# Mutating a minibinder against a DUF6916 protein

Our target was a DUF6916 domain-containing protein from Candidatus Koribacter versatilis.

Target sequence: MASATHRDQRGQTVTVAIELSKELFKANLRTVFHFSLGEAGKRDLELMEVTLGKTDPRYETFSLMFRGAREEHLEQRTYDVNHDAIGEFPLFITAVERNDAGTFYEAVFNRLLRAEG

Starting binder: QPLIEEFPLEGGATLTYDRRAGVFAYRVGILPLGIQLVADPELYLESLRYLAKRSVKPNPEFARDMSEEEIDELIERNADLIAAAIEEVLR

Computed backbone of the complex, before any changes:
């Protein structure tokens, strides 16, 4: 299970057991995610799309499409990501498209679905 | 337990598992392909083939070294080893 962390109003780090579900990301479409590059700073990528993959009663496959600057060349690796509404979580991204609108990165999830009760 | 586990594969490929991030990353040559929150080896392999094909065009070093067909063939060659590694981690 993946979770996100964030700082409260007092600056203390807290871990919140937030599911990194397709619904969470759909609720945050067209918002900015801050990818940490350590000492190199941060890069802001916009979440453009949440695409559903294969349907299964026990699993969901989905992907996130992020847009960054056309001239940006983020390496394919896991980044620490911060989002105002979600908090901090790790995310592996892969460059999958580059065109006049920008450079696009995909994050793919094979998430286990929880049974209700 | 180490945070990063490595699983050697055939053909110069490797699979790593990042326990903190919950990511299995497949590497052949210079570019890794990672997938999050893996719970099933067949879903992983399906997603890996999908992502590998999409990553070739914007990463010209991949296109110079391996065709899409060669990438698919190497993943298929390693499919059983990848599945076994995933099952070992998820036990």
């Amino acid at each position: 299970m993946a979770s996100a962390t964030h700082r409260d109003q007092r600056g203390q780090t807290v871990t919140v057991a937030i599911e990194l579900s397709k619904e969470l990301f759909k609720a945050n479409l067209r918002t900015v995610f801050h990818f940490s590059l350590g000492e190199a700073g941060k890069r802001d990528l916009e979440l453009m799309e949440v695409t559903l993959g294969k349907t299964d009663p026990r699993y969901e496959t989905f992907s996130l499409m992020f847009r960054g600057a056309r001239e940006e060349h983020l390496e394919q690796r896991t980044y620490d990501v911060n989002h105002d509404a979600i908090g901090e979580f790790p995310l592996f991204i892969t460059a999958v498209e580059r065109n006049d609108a920008g450079t696009f990165y995909e994050a793919v999830f094979n998430r286990l679905l929880r049974a209700e009760g | 337990q180490p945070l990063i586990e490595e699983f050697p594969l055939e053909g110069g490929a490797t699979l790593t598992y990042d326990r903190r991030a919950g990511v299995f990353a497949y590497r052949v040559g210079i570019l890794p392909l990672g997938i999050q929150l893996v719970a099933d080896p067949e879903l992983y392999l399906e997603s890996l083939r999908y992502l590998a094909k999409r990553s070739v065009k914007p990463n010209p070093e991949f296109a110079r070294d391996m065709s899409e067909e060669e990438i698919d063939e190497l993943i298929e060659r390693n499919a059983d080893l990848i599945a076994a590694a995933i099952e070992e981690v998820l036990r």

Nothing was tested at the bench: all structures and effects on binding were a model's predictions.

## 1. I35Q/L51I

We began with two binder residues, strand I35 and helical L51, that rested on target V108; L51 also reached target T94. The pair of mutations was expected to hurt. Q35 added a hydrogen bond to target N110, but I51 left V108 for target E106, perhaps thinning the hydrophobic cover on the valine. Only improvements were carried forward, so the start remained the running best.

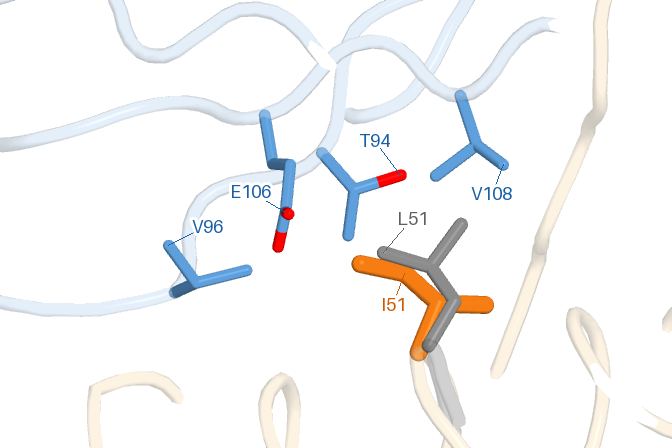
L51I near target T94, V96, E106 and V108, with the old side chain gray, the new one orange and target residues blue. These views use one predicted model apiece and draw its polar contacts as dashes; the text counts only contacts that most of the models share.

## 2. S47T

On the binder's first helix, S47 hydrogen-bonded to target N110. With just one methyl group added, the variant was predicted to bind far worse. T47 kept the bond, but the binder shifted, breaking hydrogen bonds to target Q76 and V108. There was probably too little room for a branched side chain.

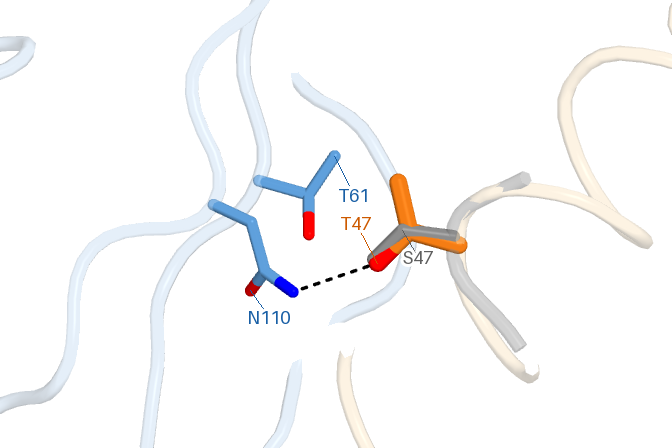
S47T near target T61 and N110, with the old binder laid onto the new pose.

## 3. D18Y/A39I

The binder's strand residue D18 grazed target T78, while A39, in a loop, sat against target Y59 and L112. This variant was predicted to bind worse. Y18 found no lasting partner, and I39 kept only L112. The loop may have needed a small residue, though the tyrosine could have contributed.

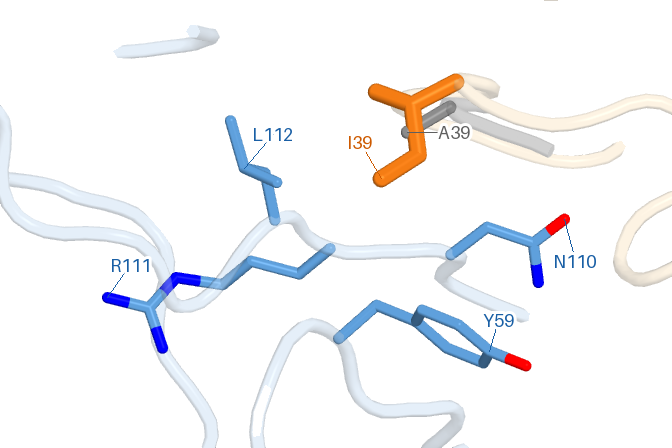
A39I beside target Y59, N110, R111 and L112.

## 4. G34P

G34, in the binder's fourth strand, only brushed target F92 and T94. Proline there was expected to hurt badly. The binder could no longer be placed reliably, leaving no contacts to interpret. Proline restricts the backbone and lacks an amide hydrogen, so it may have distorted the strand.

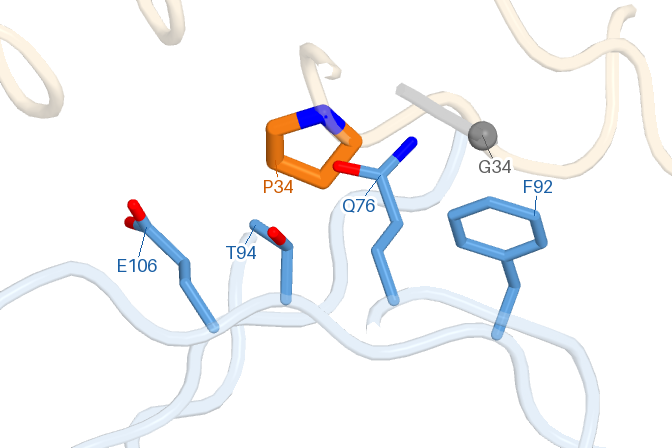
G34P with target Q76, F92, T94 and E106.

## 5. G34Q/Q36Y

That glycine next changed alongside binder Q36, which lay against target L91, F92 and F109. Q36 also bonded through its side chain to the backbone of target F92 and V108. The variant was predicted to bind much worse.

Q34 bonded to target T78 and Y36 kept its backbone pairing with the target, but the side-chain bonds at 36 vanished. The binder moved, losing its R20 salt bridge to target D80. An aromatic ring probably could not replace the amide, though losing glycine may also have mattered.

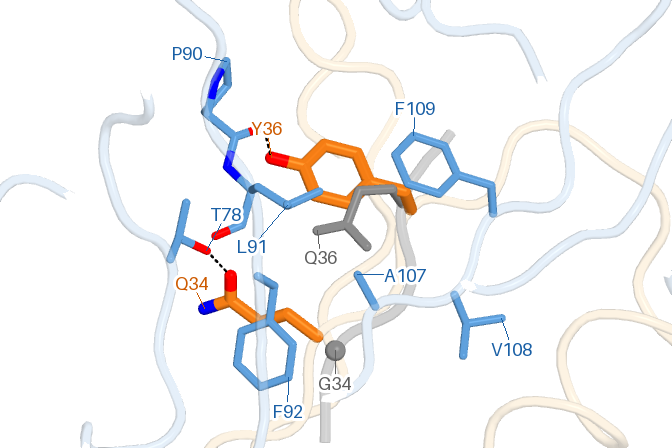
G34Q/Q36Y among target T78, P90, F92, V108 and F109.

## 6. P58A

At the end of the binder's first helix, P58 touched target A95 and V96, and its backbone bonded to target R98. Alanine was expected to help, and this variant became the running best. A58 kept only V96, but binder N59 switched from target Q76 to the backbone of A95, while binder F62 settled against Q76. Removing the rigid ring plausibly let the following loop fit better.

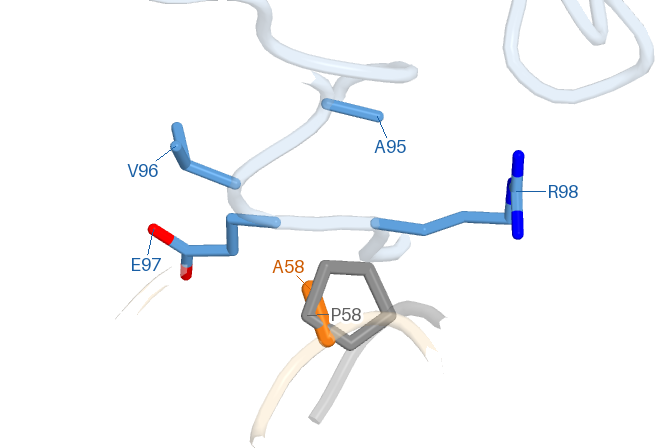
P58A beside target A95, V96, E97 and R98.

## 7. Q36N/R54M

Binder Q36 bridged the backbone of target F92 and V108; helical R54 touched target V96 and formed a salt bridge with target E106. Predicted binding was about unchanged, so neither mutation was kept. N36 preserved both bonds, while M54 retained V96 without the salt bridge. Either both changes were mild, or they offset each other.

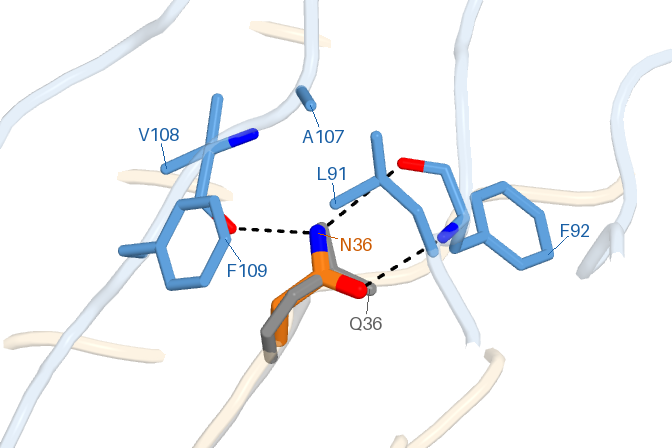
Q36N among target L91, F92, V108 and F109.

## 8. Y44S/S55Q

Along the binder's first helix, the backbone of Y44 bonded to target N110, and S55 bonded to target Q76. These mutations were expected to hurt severely. Q55 kept its bond and reached target T94 and A95, but S44 scarcely met N110, and binder P32 and Q36 each lost a hydrogen bond. The helix may have sat differently, disturbing the neighboring strand.

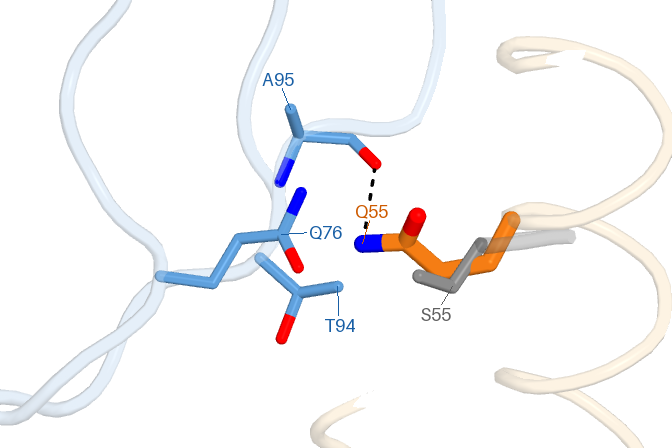
S55Q near target Q76, T94 and A95.

## 9. L33M/S55Y

Binder S55, the partner of target Q76, now changed with strand residue L33, which skimmed target Q76, F92 and T94. The result was predicted to bind worse. M33 stayed peripheral, and Y55 leaned on Q76 and T94 without the hydrogen bond. Its bulk may have displaced binder P32, N59 and F62, which all lost contacts.

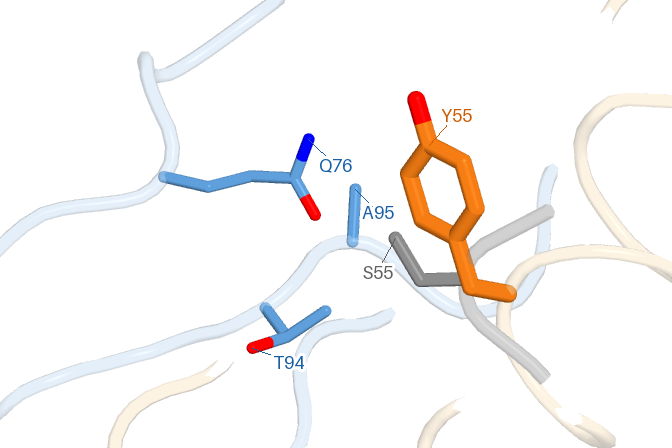
S55Y near target Q76, T94 and A95.

## 10. V23Y/L33E

V23, in the binder's third strand, rested on target F92, which binder L33 also brushed. This pair was expected to hurt greatly. No dependable arrangement of the complex emerged, so contacts could not explain why. Crowding by tyrosine and a charge near the phenylalanine were both possibilities.

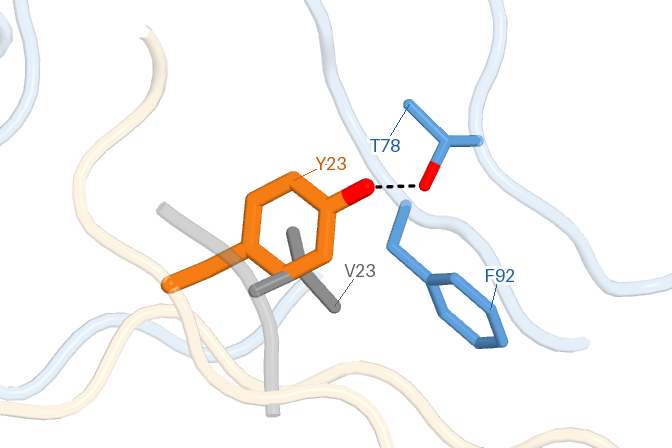
V23Y with target T78 and F92.

## 11. L33Q/A39E

Binder L33 lay at the fringe of the interface, whereas A39 touched target Y59 and L112 and paired with the backbone of target N110. The variant was predicted to bind far worse. Q33 remained marginal; E39 kept its packing but lost the backbone bond. Again, a larger residue may have strained the loop, although losing leucine could also have weakened the binder's fold.

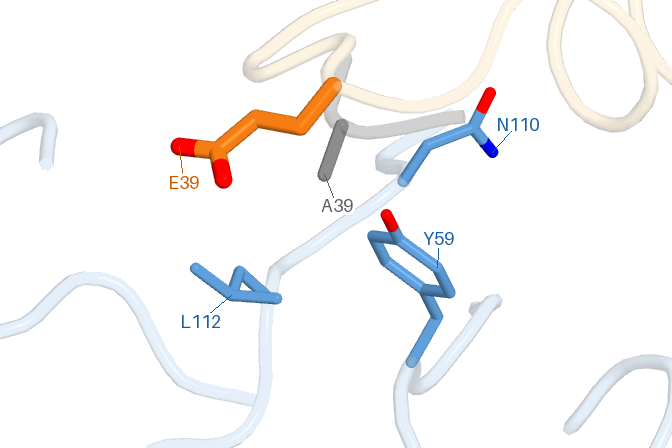
A39E beside target Y59, N110 and L112.

## 12. P32Y/L37F

Binder P32 touched target Q76 and bonded to it through the backbone, while loop residue L37 met target F109 and R111. The predicted effect was roughly neutral, and the running best stood. Y32 reached target Q76, R77 and F92, and F37 reached target A2, L20 and F109. Contacts lost by binder L51 and S55 may have cancelled those gains.

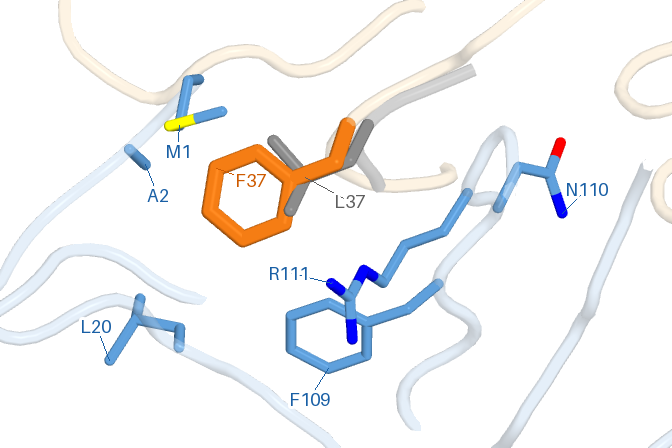
L37F among target A2, L20, F109 and R111.

## 13. Q36N/D40N

We returned to binder Q36, bonded to target F92 and V108, this time with loop residue D40, which lay against target Y59. The variant was predicted to bind better and became the running best.

N36 kept the hydrogen bonds, and N40 eased away from Y59. The backbones of binder V38 and L43 now bonded to target N110, while that of binder Y44 let go. A shorter amide and a neutral loop residue may have seated this stretch more closely, but neither mutation was tested alone.

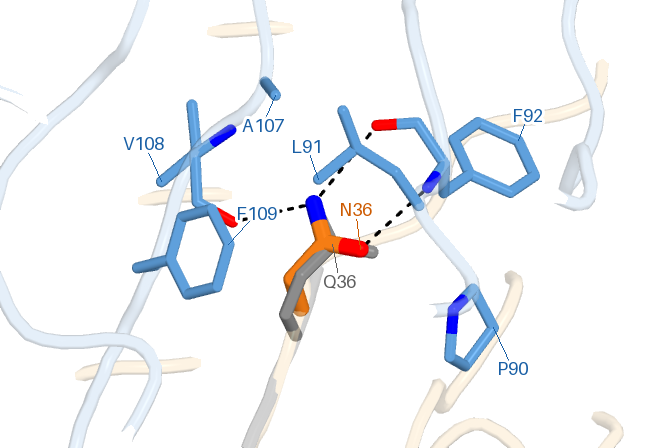
Q36N among target P90, F92, V108 and F109.

## 14. A58K

Binder A58 touched only target V96. Lysine was expected to hurt. K58 also reached target E97, without a salt bridge, while binder V38 and L43 lost their bonds to target N110, and S55 its bond to target Q76. The long side chain may have nudged the binder out of alignment.

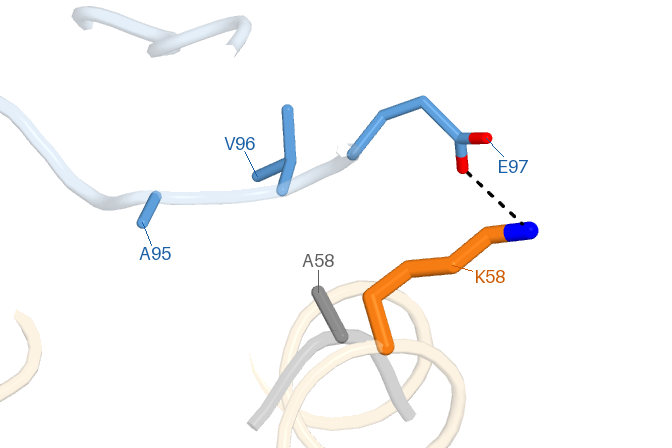
A58K beside target A95, V96 and E97.

## 15. N59Q/E68A

Binder N59 bonded to the backbone of target A95; E68, on the second helix, had no stable target partner. Together the mutations were predicted to make binding worse. Q59 bonded to target Q76 instead, suggesting that the shorter amide suited A95 better, though an indirect effect of E68A remained possible.

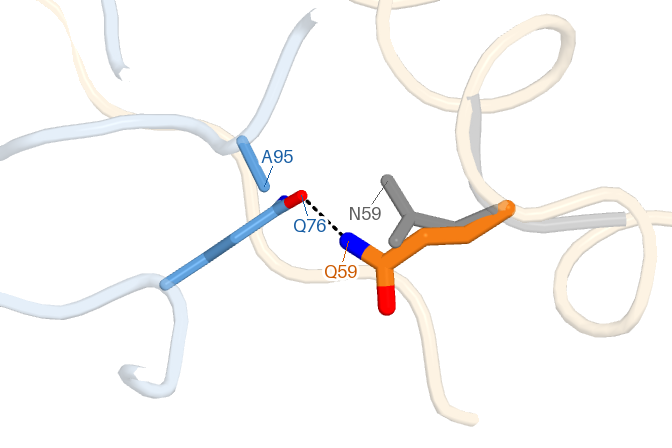
N59Q with target Q76 and A95.

## 16. L33Y/L43Y

Two binder leucines became tyrosines: peripheral L33, and helical L43, which touched target Y59 and bonded through its backbone to target N110. This was expected to hurt. Y33 met target T94 and Y43 bonded to target D56, but positions 38 and 43 lost their backbone bonds to N110. The added contacts apparently did not repay the disturbance.

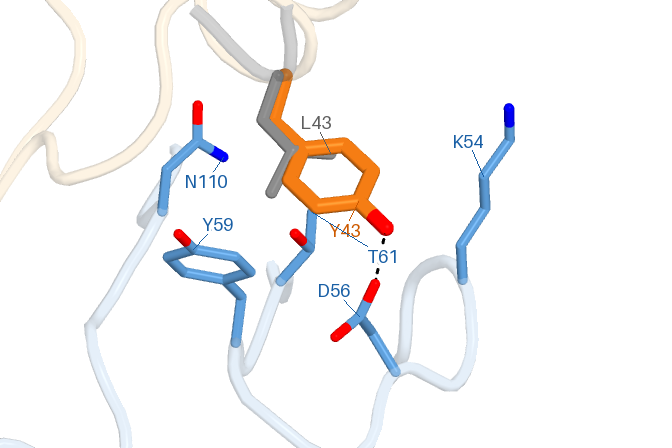
L43Y among target D56, Y59 and N110.

## 17. L33F/G34P

Binder neighbors L33 and G34 both made glancing contact with target F92 and T94. The variant was predicted to bind much worse. P34 pressed against F92, but F33 found no regular partner, and bonds from the binder's backbone to target Q76 and N110 were lost. Given variant 4, proline was the likelier cause.

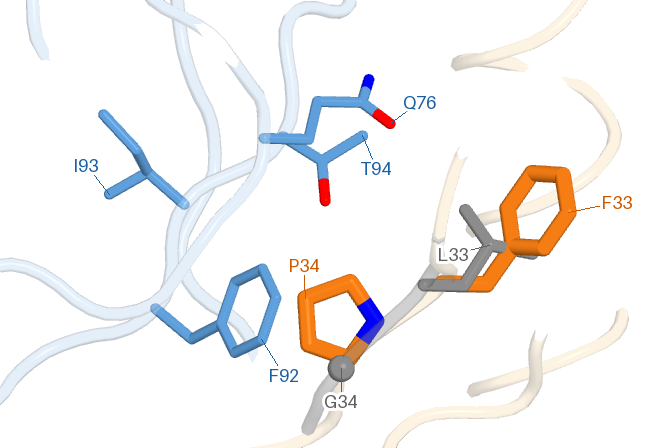
L33F/G34P near target Q76, F92, I93 and T94.

## 18. I35E

Binder I35 covered target V108 and N110. Glutamate was expected to hurt sharply. E35 bonded to N110 but abandoned V108, and binder V38 and L43 lost their backbone bonds to N110. As in variant 1, a polar bond seemed a poor substitute for a hydrophobic side chain, and partly burying a charge probably added to the cost.

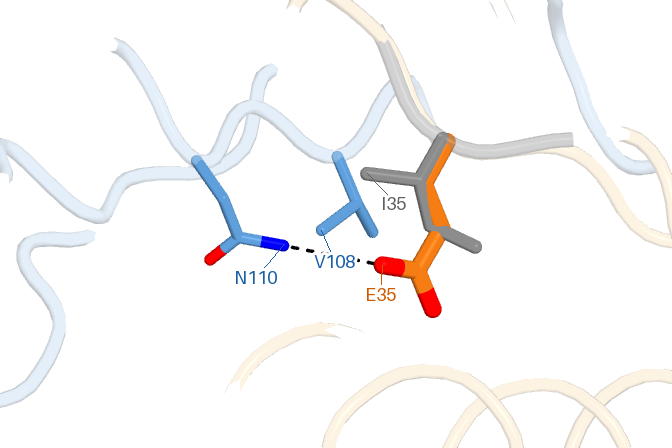
I35E beside target V108 and N110.

## 19. V23S/L43N

Binder V23 and L43 rested on the rings of target F92 and Y59, respectively. Their polar replacements were predicted to bind worse. S23 merely grazed target T78, N43 touched target N110, and binder V38 lost its backbone bond. Both rings probably preferred nonpolar neighbors, though the two effects could not be separated.

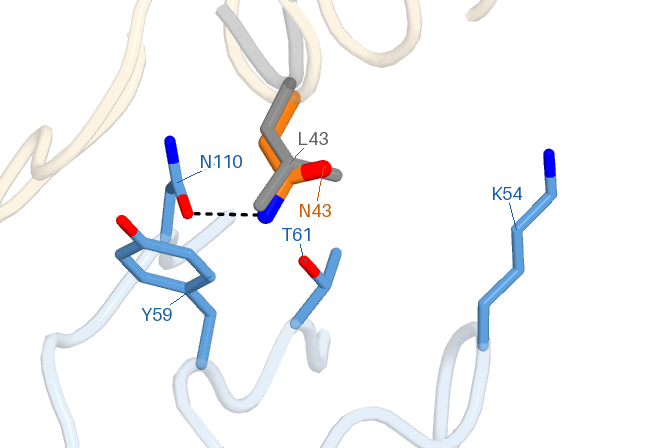
L43N among target K54, Y59, T61 and N110.

## What the target wanted

The overall best was variant 13, carrying Q36N/D40N/P58A. It had a confidently modelled interface and was predicted to bind far better than the start.

Final binder: QPLIEEFPLEGGATLTYDRRAGVFAYRVGILPLGINLVANPELYLESLRYLAKRSVKANPEFARDMSEEEIDELIERNADLIAAAIEEVLR

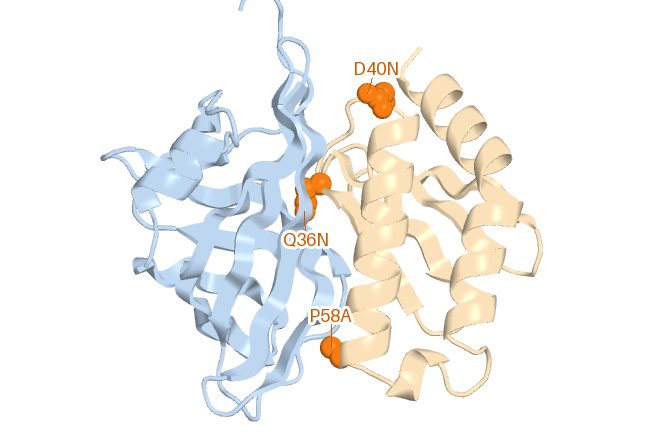
The final complex, with the target pale blue, the binder pale orange and the side chains changed from the start as orange spheres.

The predictions favored a binder strand and loop, spanning positions 36 to 39, paired with the backbone of target V108 and N110. Binder position 36 suited an amide, with asparagine at both 36 and 40 faring best. Nonpolar binder residues covered the surrounding surface: V23 on target F92, I35 and L51 on target V108, and L43 on target Y59. Binder R20, E46 and R54 supplied salt bridges, though their individual value was not established.

Small side chains were favored at binder G34, A39, S47, S55 and A58, with the cleanest evidence from single mutations at 34, 47 and 58. The predictions disfavored proline at 34, a negative charge at 35 and branching at 47; every variant replacing L33 also fared worse, though always with a second mutation. Above all, they favored preserving the backbone hydrogen bonds over reaching new contacts with larger side chains.